# Side-chain swaps in a minibinder against an archaeal adenylate cyclase

The target was an adenylate cyclase, or possibly one domain of it, from an unclassified member of Candidatus Micrarchaeota. The binding site spanned a beta strand and the neighboring helices and loops. An 81-residue minibinder met this surface with its first strand and two helices.

Target sequence: MGVETEVKFAMRSAAFARRLLKKAGARRLGKVSEHNECFDLPGGVLKKRKMLLRLRRDGRVRVTLKLKPGSDRRFKVRTEIEFEASDFAEARRFFEALGFRKWYVYEKKRESWLLAGCRVEVDELYFGAFIELEGSKAAIRKACARLGLKLSEGLTYSYFSLERKSKC

Starting binder sequence: GNIIYVVVRIQGRTRVYEARNLAEALKIILRAVYQVHRAEAAAAGLEDDDEDDRELLALLRRVGPRLFPSVEELEAFLRQP

Computed backbone of the complex, before any changes:
Amino acid sequence: MGVETEVKFAMRSAAFARRLLKKAGARRLGKVSEHNECFDLPGGVLKKRKMLLRLRRDGRVRVTLKLKPGSDRRFKVRTEIEFEASDFAEARRFFEALGFRKWYVYEKKRESWLLAGCRVEVDELYFGAFIELEGSKAAIRKACARLGLKLSEGLTYSYFSLERKSKC
Amino acid sequence: GNIIYVVVRIQGRTRVYEARNLAEALKIILRAVYQVHRAEAAAAGLEDDDEDDRELLALLRRVGPRLFPSVEELEAFLRQP
């Protein structure tokens, strides 16, 4: 499911998020644990261009390159290039051989749901819990209404940025 | 081995490329990065040889020697449709 538009909401807990989704009649798809490593070249070359290179393991091994968000500042819309690799360590060594170094590591538990044509992810990290909505703008608005979430309170920050904000 | 499917998603459009190995997948990624950058620059009315263009090519040249025999081949590959 290749969707490029997303918004996040902070949740009191993953359990609270699940209760909202159940009450709204969302369909549960499953739960995975994710291990994520983010890579950059020395000097923060990708970071300066607002790009993100991530290697993820969650039962599959995926390489994702996110390009800088488009000029439309109303929604976080960006190009994503993604492929599945066969082996996490091999992919990591490949990027390291090209000069990339790991600069951020995070774990999260992700529980996936469907609601109103929108994919809804309940994410639990050590610093907080979040709901992430992915879909068309119309699907996101409809899902927000059914969940009682105000889109004006949505977040477009990365989890790295949210982690840093959590340490205030 | 297995075929790697490189998925490029831009504003609801999806293109899928096939690669035989990680090196081929990375080449496709580098070209996609370059092409998206060029399209965004054109939409903004920026010239081909602006500061962001030179910085992007410098990034690509840091990883390119492991993937291409020469800078000329890297640049030719990046400009393919």

All structures were computed, so every effect on binding is a prediction rather than a measurement. Each variant made one swap in the baseline, meaning the best design up to that point, and was compared with it.

1. Q11K replaced a binder loop glutamine that rested against the target's Val77. Predicted binding was essentially unchanged, and the starting design remained the baseline. The lysine only grazed the target's Val3, suggesting that the original contact contributed little.

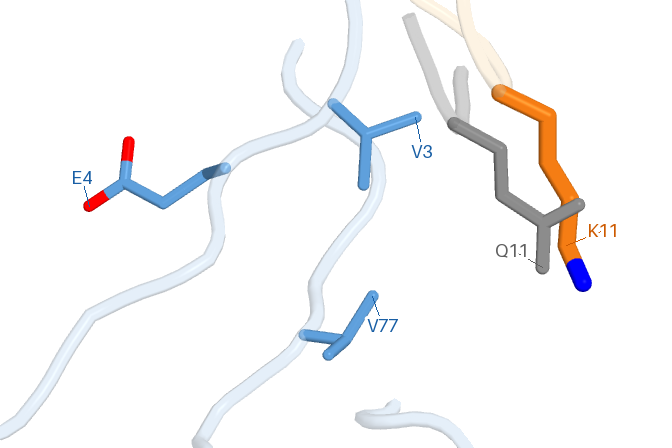
Q11K near the target's Val3, Glu4 and Val77, with the old side chain in gray, the new one in orange and target residues in blue. Each close-up shows one of several predicted models, with close polar atoms joined by dashes; the text follows the consensus of the predictions, so the two can differ.

2. I10H swapped an isoleucine in the binder's first strand that lay against the target's Thr79. Predicted affinity increased greatly, and this variant became the baseline. The histidine kept that contact and added a hydrogen bond to Thr79, while the binder's Glu55 lost a backbone hydrogen bond to the target's Arg49. A side chain with a polar end may have suited the threonine's surroundings better than a branched hydrocarbon, though the new bond was not necessarily the cause.

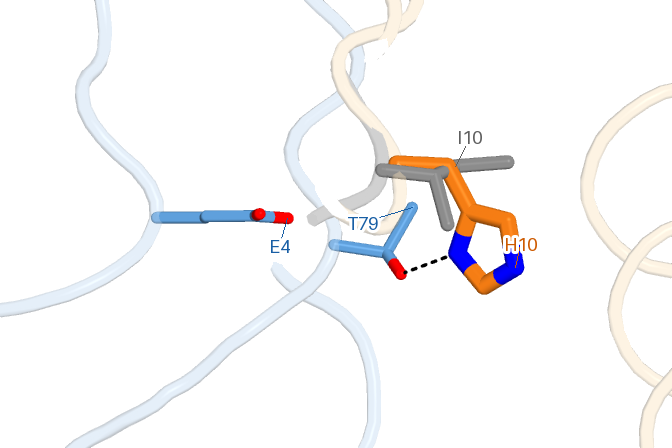
I10H beside the target's Glu4 and Thr79.

3. L59R put arginine in the binder's second helix, where leucine had touched the target's Val45 and Arg49. Predicted binding was much weaker. The complex could not be modeled reliably, leaving no new contacts to inspect. The swap probably sacrificed nonpolar packing while bringing a positive charge close to that of Arg49.

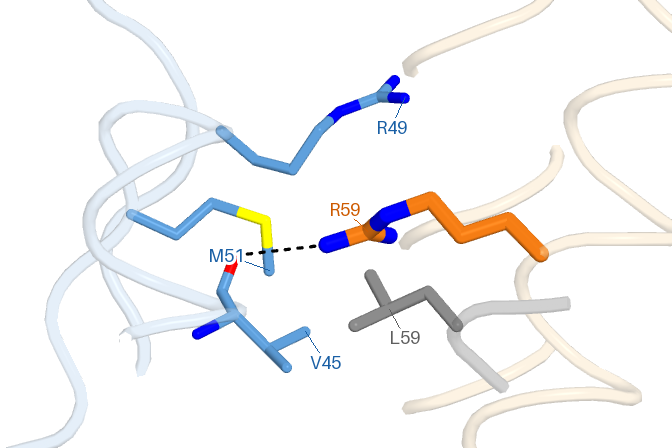
L59R with the target's Val45, Arg49 and Met51.

4. D52G removed the side chain of a second-helix aspartate that only brushed the target's Arg49. Predicted affinity stayed about level. Glycine made similarly faint contact, so the aspartate's charge seemed to matter little.

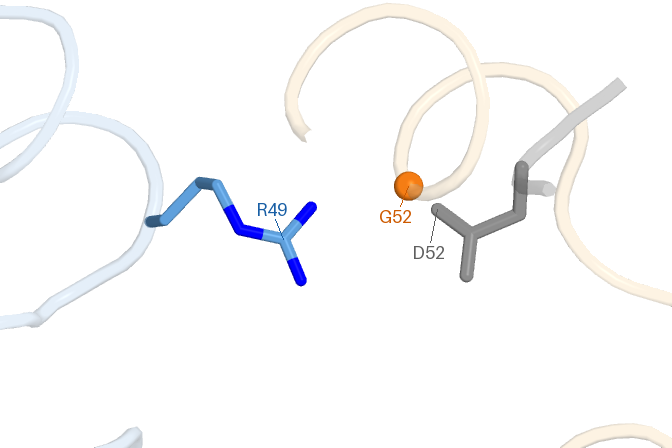
D52G near the target's Arg49.

5. H37E changed a histidine in the binder's first helix, also in marginal contact with the target's Arg49. There was no clear change in predicted binding. The glutamate formed a salt bridge with Arg49, but the binder's Leu56 lost contact with that arginine. The two effects may have canceled, and exposed salt bridges often add little because water already stabilizes both charges.

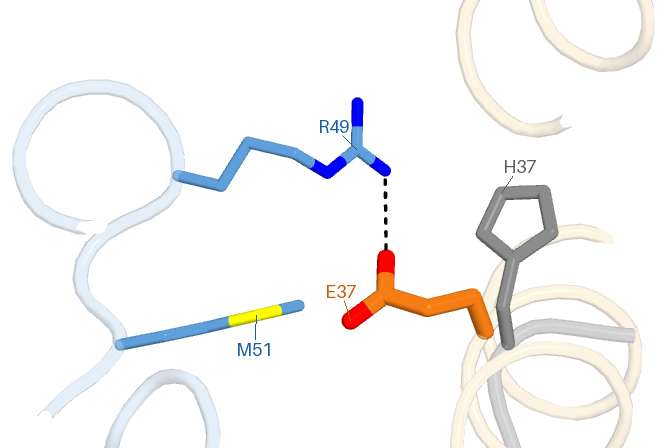
H37E alongside the target's Arg49 and Met51.

6. V33Q replaced a first-helix valine that sat against the target's Met51. Predicted binding was sharply reduced. The glutamine still touched Met51 and also reached the target's Leu67, so lost contacts did not explain the result. A likely cost was placing a polar amide among hydrophobic side chains, which could not replace its hydrogen bonds to water.

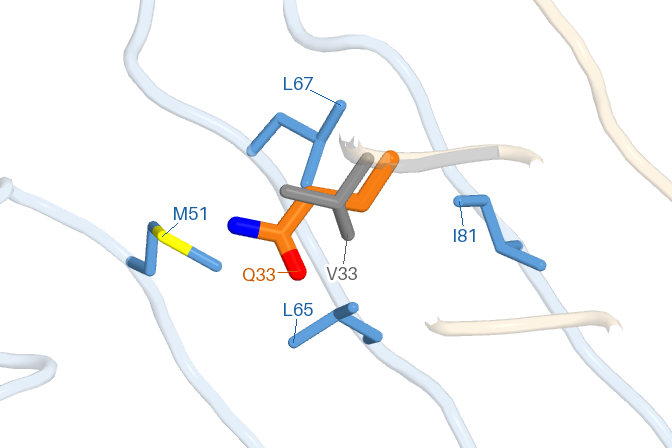
V33Q among the target's Met51, Leu65, Leu67 and Ile81.

7. V6L lengthened a strand residue that leaned on the target's Phe83. The result was a large decrease in predicted affinity. Leucine still met Phe83, while elsewhere the binder's Leu59 lost contact with the target's Arg49. These small differences did not readily explain the drop. Valine's compact shape and preference for strands may both have mattered.

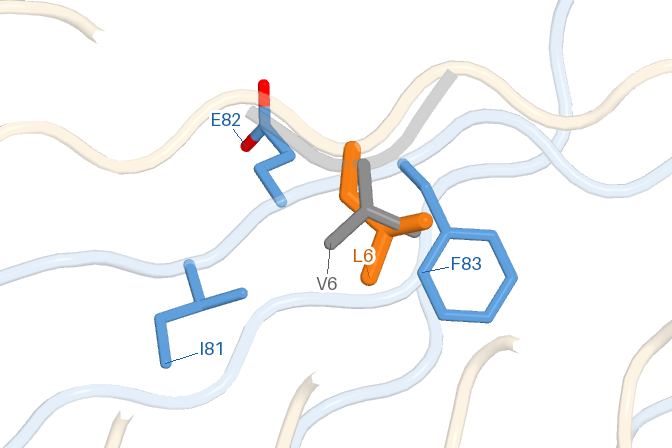
V6L next to the target's Ile81, Glu82 and Phe83.

8. V7P introduced proline where the binder's valine shared a backbone hydrogen bond with the target's Glu82. Predicted binding became far weaker, and no dependable arrangement of the complex emerged. Proline lacks a backbone amide hydrogen and fits poorly within strands, so it probably disrupted the pairing between the two chains.

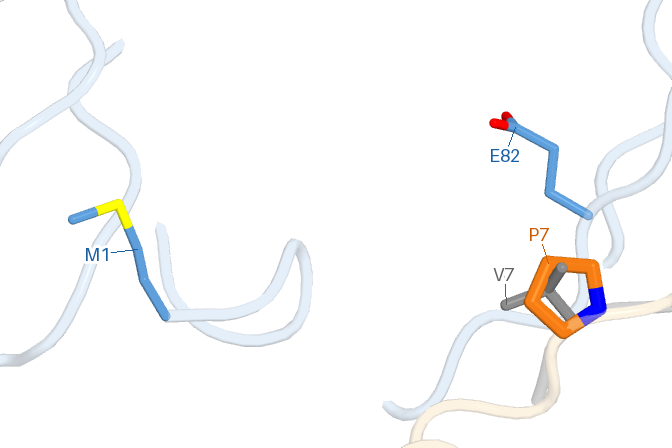
V7P with the target's Met1 and Glu82.

9. V8K exchanged a strand valine that contacted the target's Ile81. Predicted affinity decreased. The lysine touched both Ile81 and Thr79 on the target, and contacts shifted elsewhere: the binder gained some with the target's Leu65 and Leu41 and lost others with Leu98 and Arg49. A charged, flexible side chain was probably a poorer partner for Ile81 than valine.

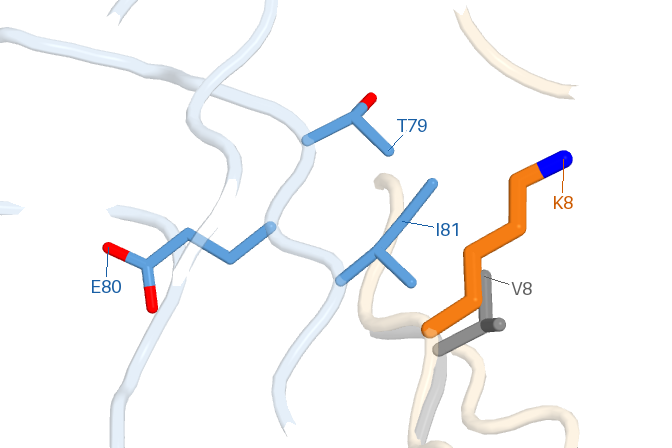
V8K beside the target's Thr79, Glu80 and Ile81.

10. Q11T returned to the binder's loop glutamine, which had no consistent target contact in this baseline. Predicted binding held about steady. Threonine found no lasting partner either, in keeping with a position at the fringe of the interface.

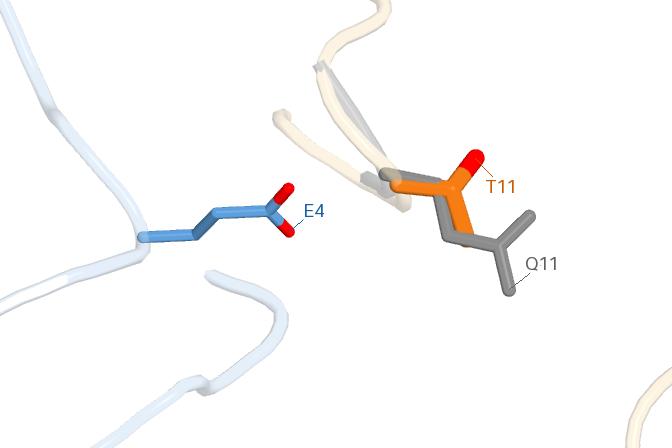
Q11T near the target's Glu4.

11. H10R replaced the binder histidine that touched and hydrogen-bonded to the target's Thr79. Predicted affinity was about the same, and histidine stayed in the baseline. Arginine lay against Thr79 without the hydrogen bond, and the binder's Leu59 lost contact with the target's Arg49. The bond therefore seemed dispensable. Histidine and arginine both differ from isoleucine in being polar and unbranched at the beta carbon, which may have mattered more.

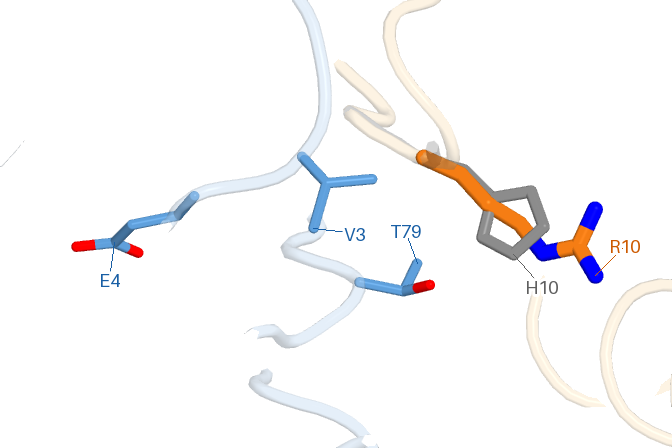
H10R with the target's Val3, Glu4 and Thr79.

12. V7I enlarged the strand valine whose backbone paired with the target's Glu82. This left predicted binding effectively unchanged. Isoleucine preserved the backbone hydrogen bond, although the binder's Leu59 again parted from the target's Arg49. Taken with the proline variant, this suggested that position 7 mainly needed a backbone able to pair.

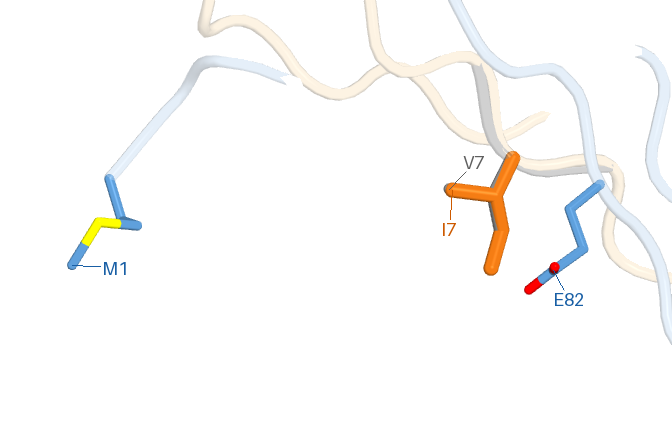
V7I beside the target's Met1 and Glu82.

13. L22R swapped a first-helix leucine nestled against the target's Phe83, Glu90 and Phe94. Predicted affinity decreased steeply, and the binder could not be placed on the target with confidence. Despite the nearby glutamate, a long, charged side chain probably fit poorly between the two phenylalanines.

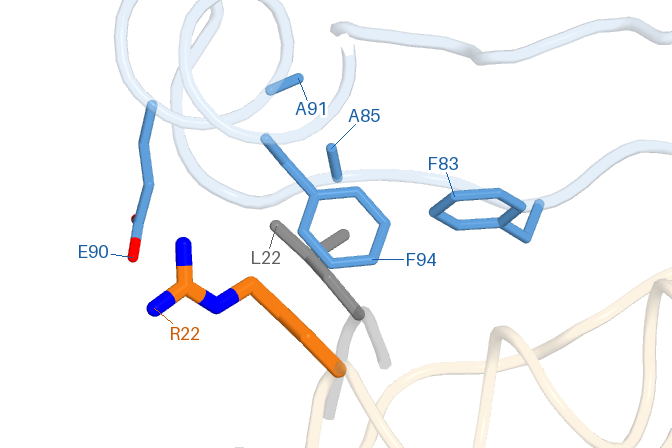
L22R among the target's Phe83, Ala85, Glu90, Ala91 and Phe94.

14. L26E placed glutamate one turn farther along that helix, where leucine had met the target's Phe94 and Leu98. Predicted binding was greatly reduced. Modeling gave no trustworthy bound structure, but the likely problem was the cost of burying a negative charge against a hydrophobic patch.

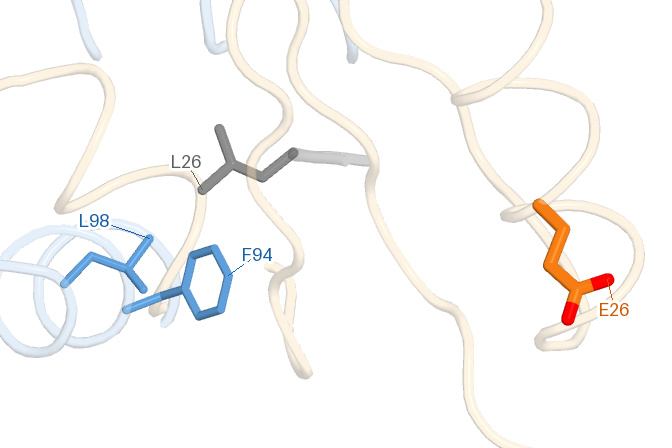
L26E, laid onto the baseline's pose, with the target's Phe94 and Leu98.

15. D52E lengthened the second-helix aspartate that lay just within reach of the target's Arg49. Predicted affinity hardly moved. The glutamate made no persistent target contact, which, like the glycine variant, pointed to a minor role for this side chain.

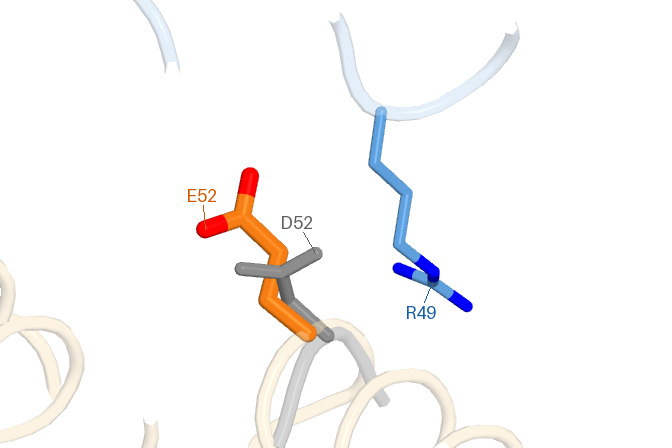
D52E near the target's Arg49.

16. R62K changed a second-helix arginine that hydrogen-bonded to the backbone of the target's Pro42. Predicted binding was comparable to the baseline's. Lysine gave up that bond and rested against the target's Leu41, so either the bond was worth little or the packing made up for it.

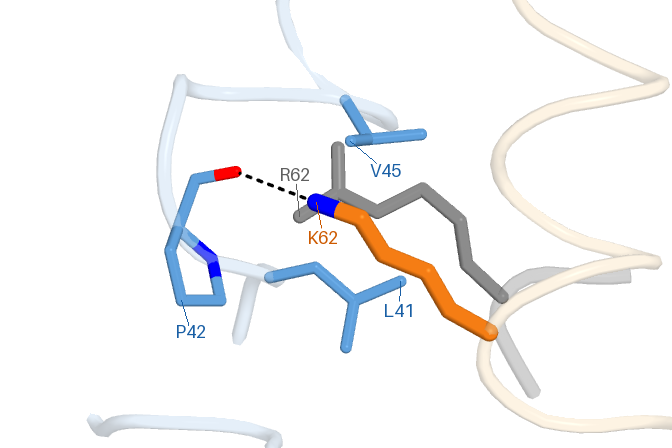
R62K alongside the target's Leu41, Pro42 and Val45.

17. L22I substituted an isomer for the binder leucine that touched the target's Phe83, Glu90 and Phe94. No appreciable change in predicted affinity followed. Isoleucine kept both phenylalanine contacts and met the target's Ala91 in place of Glu90. Other contacts rearranged, with the binder's Ile29 reaching the target's Leu65 and the binder's Val6 leaving Phe83, for example. Set against the arginine variant, this suggested that hydrophobic character mattered more here than exact shape.

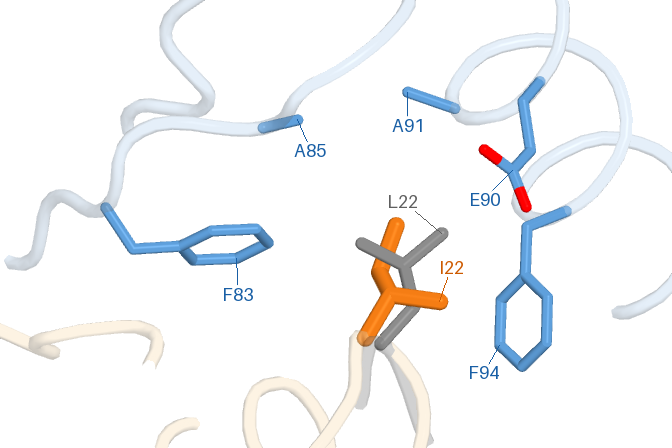
L22I among the target's Phe83, Ala85, Glu90, Ala91 and Phe94.

18. L26V shortened the first-helix leucine that contacted the target's Phe94 and Leu98. Predicted binding was improved, and the variant became the baseline. Valine kept both contacts and added the target's Phe95. The binder's Glu55 also gained contact with the target's Lys48, while the binder's Leu59 lost its contact with Arg49. A smaller side chain that remained nonpolar may have let the helix settle more snugly.

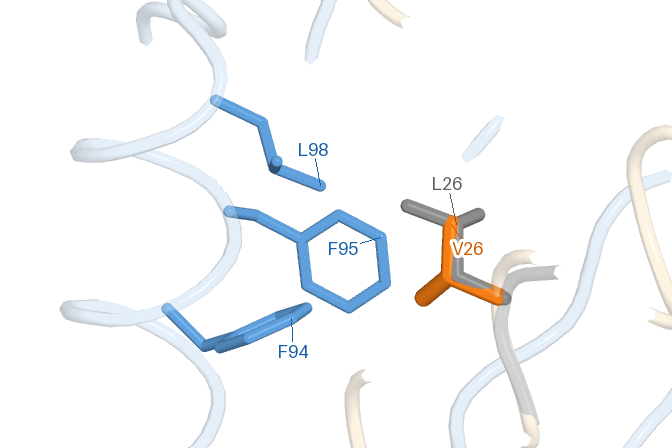
L26V beside the target's Phe94, Phe95 and Leu98.

The best design overall carried I10H/L26V, and its predicted binding was much stronger than that of the starting design.

Final binder sequence: GNIIYVVVRHQGRTRVYEARNLAEAVKIILRAVYQVHRAEAAAAGLEDDDEDDRELLALLRRVGPRLFPSVEELEAFLRQP

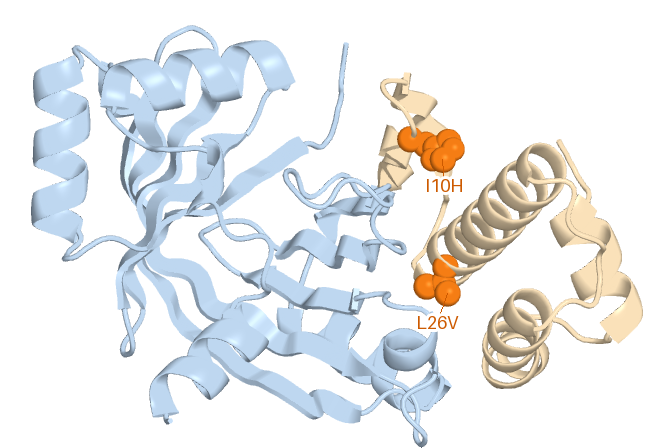
The whole final complex, with the target in pale blue, the binder in pale orange and the side chains changed by I10H/L26V as orange spheres.

## What this target wanted from a binder

The predictions favored a binder strand that paired with the target's, joining the backbones of binder Val7 and Arg9 to target Glu82 and Glu80. Position 7 accepted valine or isoleucine. Valine was preferred at binder positions 6 and 8, facing the target's Phe83 and Ile81. At position 10, beside the target's Thr79, histidine or arginine was favored over isoleucine.

On the binder's helices, the predictions favored nonpolar side chains of modest size: leucine or isoleucine at 22 and valine at 26 against the target's phenylalanine-rich patch, valine at 33 against its Met51, and leucine at 59 against its Val45. Binder positions 11, 37, 52 and 62 tolerated the swaps tried but gained nothing clear from them, even with a new salt bridge.

The changes to avoid, by these predictions, were charge at binder positions 8, 22, 26 and 59, a polar amide at 33, the larger leucine at 6, and proline in the pairing strand. Matching each side chain to the chemistry of its patch was a better guide to predicted affinity than simply adding contacts.